The target is 3-aminobutyryl-CoA ammonia lyase from Lentzea aerocolonigenes.

Target sequence: MTTASLRVRIGGEEGHYGGGLVDGARVLKLFGDVLTEITVRTDGDEGLLSEYTEVKFHAPVRPGDFIEARGSVVRETRLRRVVELTAHKVIAARPDKAETAAEVLAEPELVCTATATTVVPREGS

Starting antibody Fv, numbered sequentially along each chain: VH: QVQLQQSGAELVKPGASVKLSCTPSGFPEPIPNVQWVKQRPEQGLEWIGRIIPLTGNTKYDPKFQGKATITADTSSNTAYLQLSSLTSEDTAVYYCASHFYDSKTGIEYSYWGQGTTVTVSS VL: DIEMTQSPSSLGVSVGEKVTMSCKSSQNLYSEDDEENMLAWYQQKPGQSPKLLIYWASYRASGVPDRFTGTGSGTDFTLTISSVKAEDLAVYYCQQTLNEPYTFGAGTKLELK

Co-folded model of the target and the binder:
């Protein structure tokens, strides 16, 4: 079962709505990078995202948070790779304690789940 | 040698519930899905549903909504089929199966358990 | 749900005969993303679990003899056994694998005359 993961720190410039929250699209960008790594590993190709079957946001993301995105291939057909995706907050910004404070979470907080399908070119192209 | 090992035959009363198990053995990697199939005596195959053991995600044929509950234990990679409110129409052989294409080998794999007979009798 | 219709329900044959059986779907099984027809054929002998014969309409599964051939596309599919052997006596099921629920046909029983 092919898997991939990516951990990033959310920068201050990524804040929306007065700088306190990050757009859900930023998490989907992380998922896009994870999906690309997966199809490079399975097929030697970056692939093409065909669809998200389900996307659910479970918790907000803030500048200064560290987010870990993971994907696992759960189904393959000839040209399709179906991937289950999760994103967890592993380090939380703590502006309530101090402007630069942060907390390493004992248990990562689930922030997003998704199911995506990527398509790869037919062999021999 | 790879196999899907199913639990033993069940004789149960109407109105009861039963929980069947399916345990992969000998696979070099965890299987990506477990599907459940019903076959009544001298009848065809009916797809019940499937689970992705890694995530617990399930899908059911609408005909089995409320009748069947599919779960998995990620530590053992065992899948379960629970059947509730049993009637004579639930008397059948229940198969677990796993089907997947592996792009690295170019092979479509299809594994079936040996089946579990459930008999609902008063 | 995609409905699958198999015909005939049973066939009587002699060893060595060529046999064909039909599977029709209520919807087109061609996947543009996969560029394949998402149709499988299974063989089930008495007292045994189903065994995959053909996937994606025309590809033989590992270990399946050349006498088994899948053809067809769209909504119309055929399984052919070029020269029946006694060990081929079984019920044959088609299954669509395009969209869940992955529905089966009712089966074609192959019997010796």

Every structure and binding outcome here is a computed prediction, with no affinity measurement behind it.

## Mutant 1

Q: What happens when heavy-chain Ser103 goes to Tyr and light-chain Glu35 to Leu?

A: The pair gives a predicted loss. Ser103, in CDR-H3, hydrogen-bonds to target Glu76, while Glu35, in CDR-L1, forms a salt bridge with target Arg122. Tyrosine may be too bulky and leucine has no charge, but the mutant's placement is too uncertain to show new contacts. The starting design remains the running best.

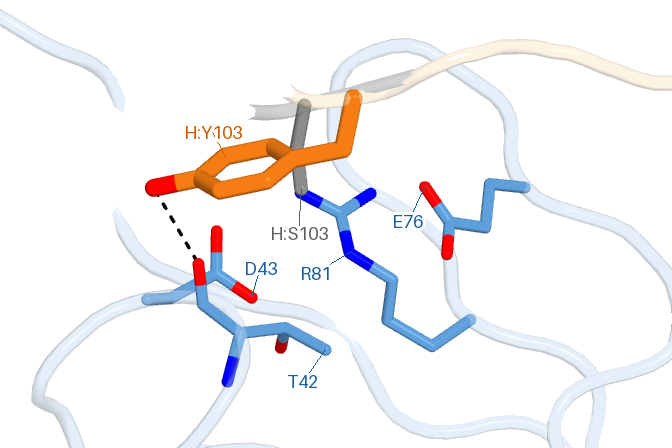
Heavy-chain Ser103 to Tyr near target Asp43 and Glu76, with the old side chain gray, the new one orange and target residues blue. Only one of the repeated predictions is pictured each time, with dashes for its possible hydrogen bonds; the description keeps to bonds found in a majority of the models.

## Mutant 2

Q: How do light-chain Glu35 to Gly and Met38 to Gln fare?

A: They are expected to reduce affinity and are dropped. Glycine cannot bridge to target Arg122, and glutamine puts a polar group where methionine rests against target Thr77. Either could matter, as no reliable binding mode emerges.

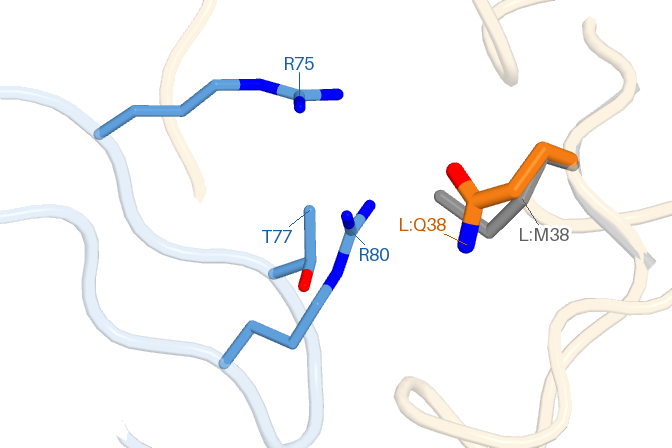
Light-chain Met38 to Gln, overlaid on the earlier pose, with target Arg75, Thr77 and Arg80.

## Mutant 3

Q: What about heavy-chain Tyr101 to Leu with light-chain Tyr59 to Arg?

A: Another predicted loss leaves the running best unchanged. Tyr101 lies against target Glu76 and Thr77, and Tyr59, in CDR-L2, touches and hydrogen-bonds to target Arg78. The new arrangement is uncertain, but both rings are gone, and the incoming arginine may repel Arg78.

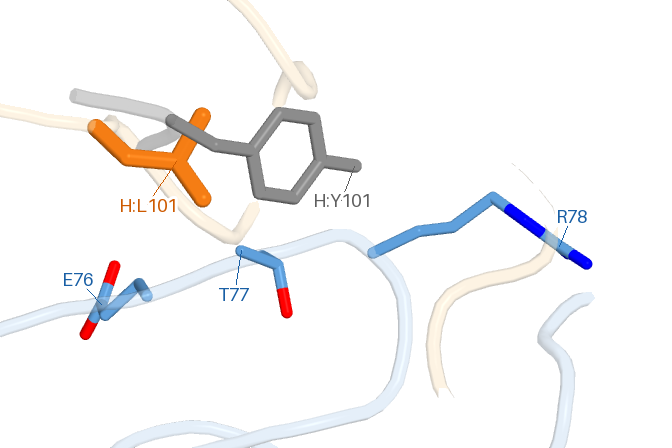
Heavy-chain Tyr101 to Leu beside target Glu76, Thr77 and Arg78.

## Mutant 4

Q: What follows from light-chain Asp33 to Tyr and Glu36 to Asp?

A: Affinity is expected to fall, so neither is kept. Asp33 hydrogen-bonds to target Ser50 and nestles against target Arg80 and Val119, where a ring may fit poorly. Glu36 pairs with target Arg78 and Arg122, and aspartate keeps that charge with less reach. Without a dependable pose, the cause stays open.

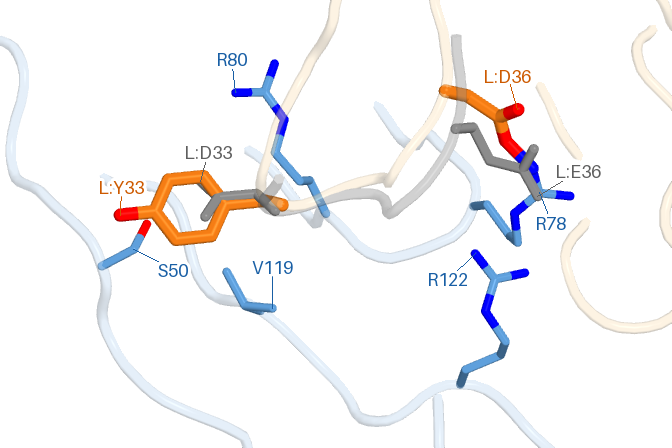
Light-chain Asp33 to Tyr and Glu36 to Asp among target Ser50, Arg78, Arg80 and Arg122.

## Mutant 5

Q: And light-chain Asp33 to Tyr alongside heavy-chain Thr105 to Leu?

A: This too is a predicted loss and is discarded. Thr105 has no lasting target contact to lose. The mutant again cannot be placed reliably, so suspicion falls on the shared tyrosine near target Arg80.

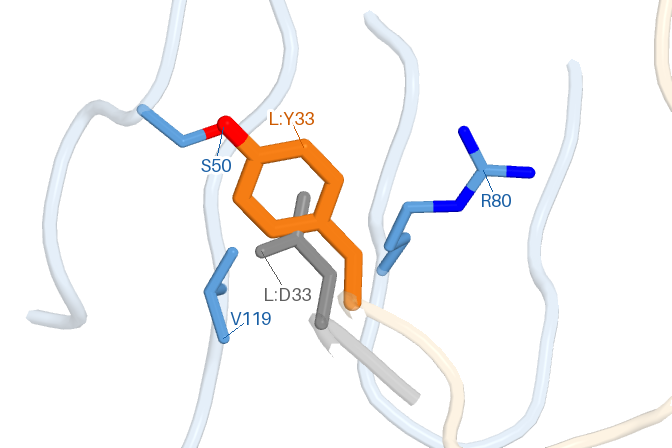
Light-chain Asp33 to Tyr near target Ser50, Arg80 and Val119.

## Mutant 6

Q: What does heavy-chain Tyr101 to Leu do with light-chain Asp34 to Asn?

A: The combination is expected to reduce affinity and is set aside. Asp34 forms a salt bridge with target Arg80 and hydrogen-bonds to target Thr77 and the backbone of Leu79 and Arg80. Asparagine keeps the shape without the charge. Losing Tyr101's ring beside target Glu76 could equally explain the uncertain pose.

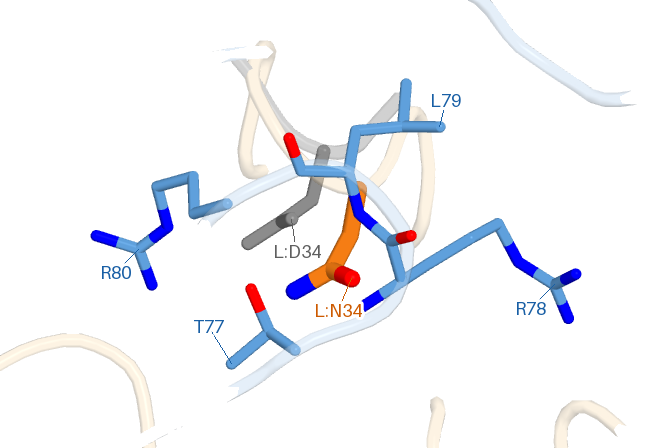
Light-chain Asp34 to Asn, overlaid on the earlier pose, with target Thr77 through Arg80.

## Mutant 7

Q: How do heavy-chain Asn57 to Val and Ser103 to Arg fare with light-chain Glu35 to Arg and Tyr59 to Phe?

A: Together they bring a predicted loss, and none is retained. Valine and phenylalanine lack the groups that hydrogen-bond to target Glu84 and Arg78, respectively. Light-chain Arg35 would face a like charge in target Arg122, and heavy-chain Arg103 may crowd target Glu76. No trustworthy pose separates these possibilities.

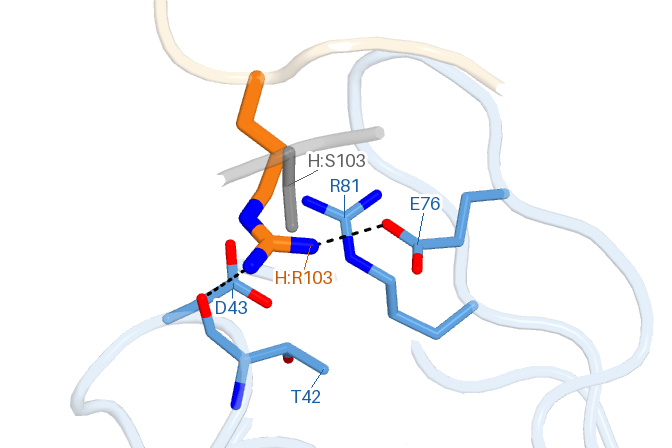
Heavy-chain Ser103 to Arg near target Thr42, Asp43, Glu76 and Arg81.

## Mutant 8

Q: What comes of heavy-chain Asn57 to Lys and Ser103 to Arg, plus light-chain Asp34 to Ser and Thr97 to Lys?

A: Predicted affinity drops, and the running best stands. The old residues bond to target Glu84, Glu76, Arg80 and Arg75, respectively, with Thr97 using its backbone. The new contacts are unresolved, but so much added positive charge probably suits an arginine-rich surface poorly.

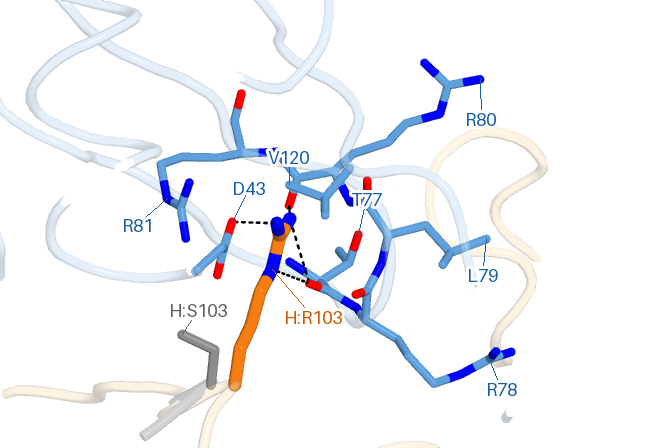
Heavy-chain Ser103 to Arg with target Asp43 and Thr77 through Arg81.

## Mutant 9

Q: What is the effect of heavy-chain Lys104 to Asp and light-chain Asp34 to Ile?

A: The result is a predicted loss, so both are dropped. Lys104 only grazes target Thr2 and Arg41. The likelier cause is isoleucine, which cannot reproduce Asp34's polar bonds around target Arg80, though the pose is too doubtful to tell.

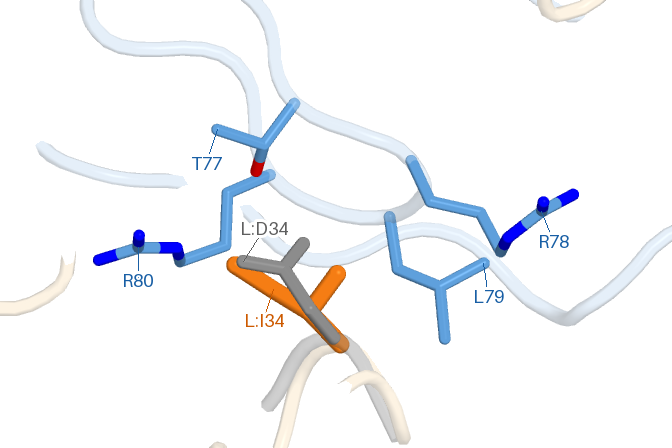
Light-chain Asp34 to Ile, overlaid on the earlier pose, with target Thr77 through Arg80.

## Mutant 10

Q: What happens with heavy-chain Ile52 to Tyr and light-chain Leu98 to Tyr?

A: A predicted gain makes this the running best. In CDR-H2, Ile52 touches target Val74, whereas the broader tyrosine also reaches target Glu84. Hydrogen bonds appear from heavy-chain Asn33 to the target Val74 backbone and from heavy-chain Asn57 to target Glu54. Light-chain position 98 has no persistent contact before or after, so Tyr52 is the more plausible contributor.

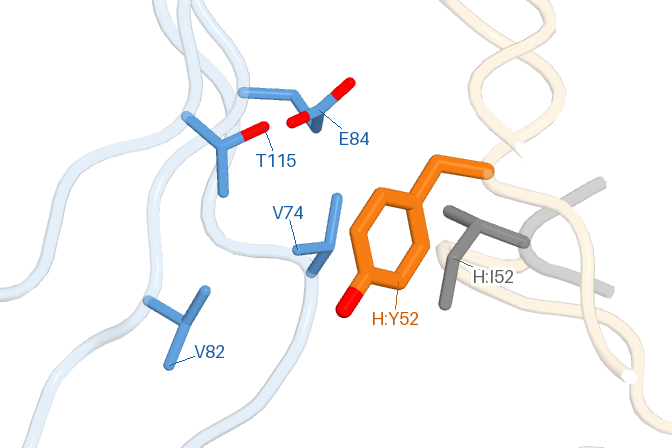
Heavy-chain Ile52 to Tyr with target Val74, Val82, Glu84 and Thr115.

## Mutant 11

Q: How about light-chain Asp34 to Tyr and Trp56 to Thr?

A: They are expected to reduce affinity sharply and are not kept. Tyrosine gives up the salt bridge to target Arg80, and threonine is much smaller than the tryptophan covering target Thr77 and Arg78. Removing both grips on one loop may explain why no convincing pose remains.

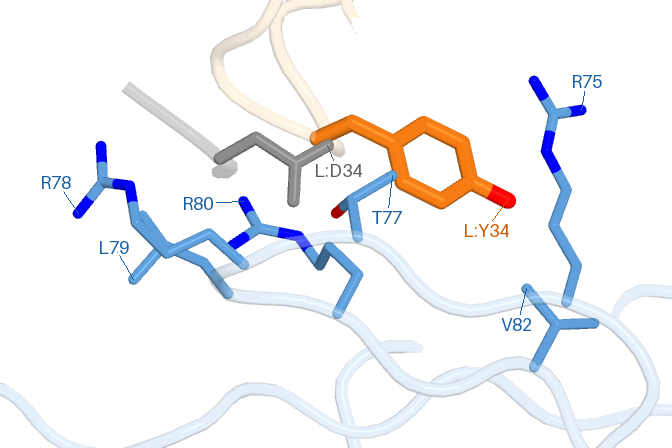
Light-chain Asp34 to Tyr with target Arg75 and Thr77 through Arg80.

## Mutant 12

Q: What follows from heavy-chain His99 to Asn and Tyr109 to Leu, with light-chain Asp33 to Leu?

A: A large predicted loss leaves mutant 10 as the running best. Asp33 rests against target Arg80, while neither heavy-chain residue touches the target consistently. They might support the shape of CDR-H3, but the pose is unresolved and contacts do not explain the result.

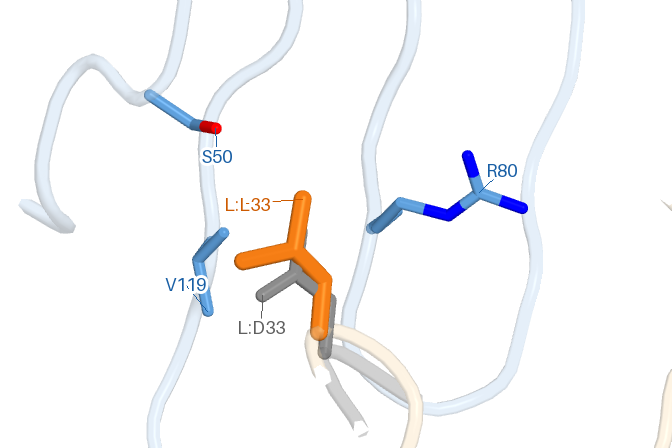
Light-chain Asp33 to Leu near target Ser50, Arg80 and Val119.

## Mutant 13

Q: What if heavy-chain Pro30 goes to Thr and Tyr52 back to Ile?

A: Affinity is expected to fall steeply, and Tyr52 stays. The reversion removes the ring spanning target Val74 and Glu84. Pro30 merely brushes target Met1 but may stiffen CDR-H1, so either substitution could underlie the unreliable pose.

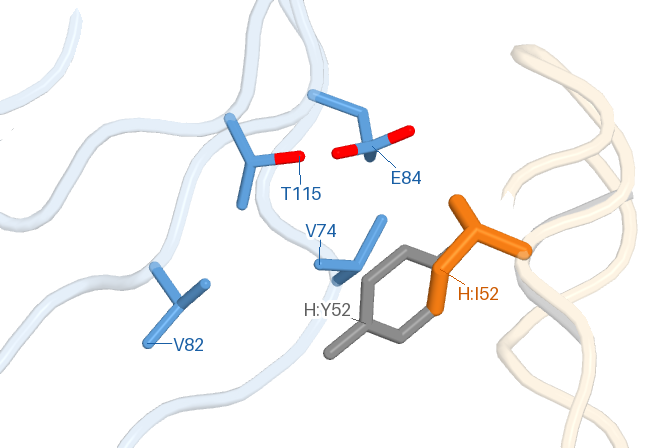
Heavy-chain Tyr52 to Ile, overlaid on the earlier pose, with target Val74 and Glu84.

## Mutant 14

Q: How do heavy-chain Asn33 to Val and light-chain Ser31 to Val fare?

A: They are expected to enhance affinity, and both join the running best. Heavy-chain Val33 trades a hydrogen bond to the target Val74 backbone for nonpolar contact with that residue. Light-chain Val31 settles against target Arg80, which serine only skims. Heavy-chain Leu54 also meets target Arg70 and Gly71, while some other contacts lapse. Closer packing may outweigh the lost hydrogen bonds.

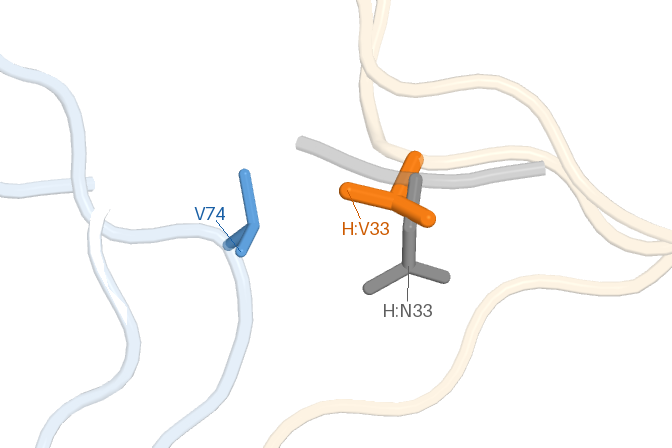
Heavy-chain Asn33 to Val beside target Val74.

## Mutant 15

Q: What comes of heavy-chain Ser98 to Leu with light-chain Asp33 to Leu and Glu36 to Asp?

A: The three yield a predicted gain and are carried forward. Leu33 keeps aspartate's contacts with target Arg80 and Val119, adds target Leu79, and hydrogen-bonds through its backbone to target Arg122. Leucine plausibly suits these partly nonpolar neighbours. Asp36 preserves the salt bridge to target Arg78, and heavy-chain Leu98, like serine, has no regular target contact. Both light-chain substitutions appeared in earlier predicted losses, so their companions or background evidently matter.

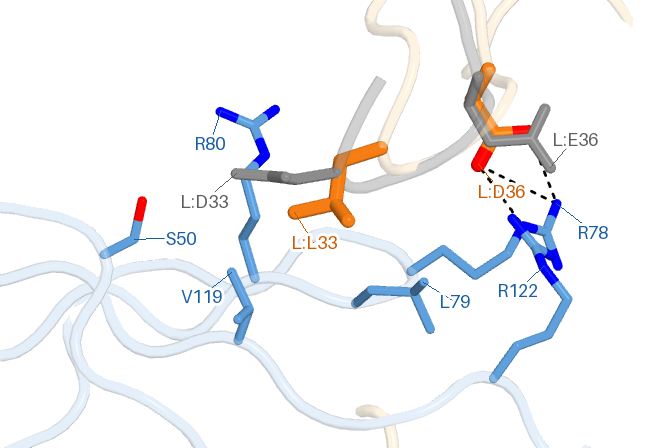
Light-chain Asp33 to Leu and Glu36 to Asp with target Arg78, Leu79, Arg80, Val119 and Arg122.

## Mutant 16

Q: What about heavy-chain Ile31 to Val, Pro32 to Ser and Thr105 to Glu, with light-chain Asn99 to Gln?

A: This set is expected to enhance affinity and becomes the running best. Ser32 keeps proline's contacts with target Met1 and Val74 and adds a hydrogen bond to the target Val73 backbone. Val31 just reaches Met1, while Glu105 and Gln99, like their predecessors, form no lasting contact. Heavy-chain Ser103 gains a hydrogen bond to target Asp43, and heavy-chain Asp102 no longer sits close to the like-charged target Glu76. Any of these shifts could contribute.

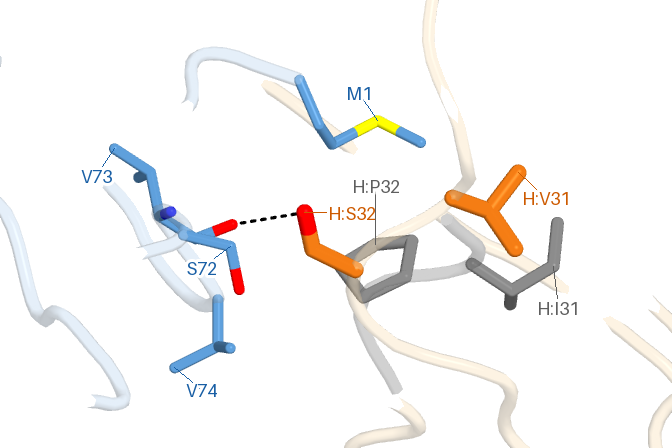
Heavy-chain Pro32 to Ser and Ile31 to Val with target Met1, Ser72, Val73 and Val74.

## What the predictions favor

Mutant 16 is the best overall, combining the substitutions of mutants 10, 14, 15 and 16 for a large predicted gain over the start, with a confidently modelled interface.

Final sequence: VH: QVQLQQSGAELVKPGASVKLSCTPSGFPEPVSVVQWVKQRPEQGLEWIGRIYPLTGNTKYDPKFQGKATITADTSSNTAYLQLSSLTSEDTAVYYCALHFYDSKEGIEYSYWGQGTTVTVSS VL: DIEMTQSPSSLGVSVGEKVTMSCKSSQNLYVELDEDNMLAWYQQKPGQSPKLLIYWASYRASGVPDRFTGTGSGTDFTLTISSVKAEDLAVYYCQQTYQEPYTFGAGTKLELK

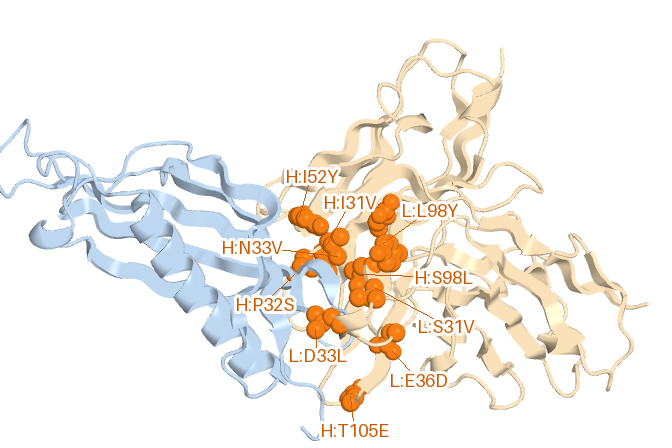
The final complex, with the target pale blue, the binder pale orange and side chains that differ from the start as orange spheres.

On the light chain, the predictions favor acids at positions 34, 35 and 36, facing target Arg80, Arg122 and Arg78. Leu33 lies against target Leu79 and Val119, aromatic Trp56 and Tyr59 engage target Arg78, and Tyr102 hydrogen-bonds to target Arg75.

On the heavy chain, they favor Tyr52 across target Val74 and Glu84, nonpolar Leu54 by target Arg70, and Tyr101 against target Glu76. Compact polar residues at 32, 55, 57 and 103 supply hydrogen bonds to target Val73, Glu84, Glu54 and Asp43, respectively.

They disfavor removing the acids at light-chain 34 and 35, adding positive charge near the target's arginines, replacing the contacting aromatics, and placing tyrosine at light-chain 33 or bulk at heavy-chain 103. Since every mutant combines substitutions, each of these preferences remains an inference.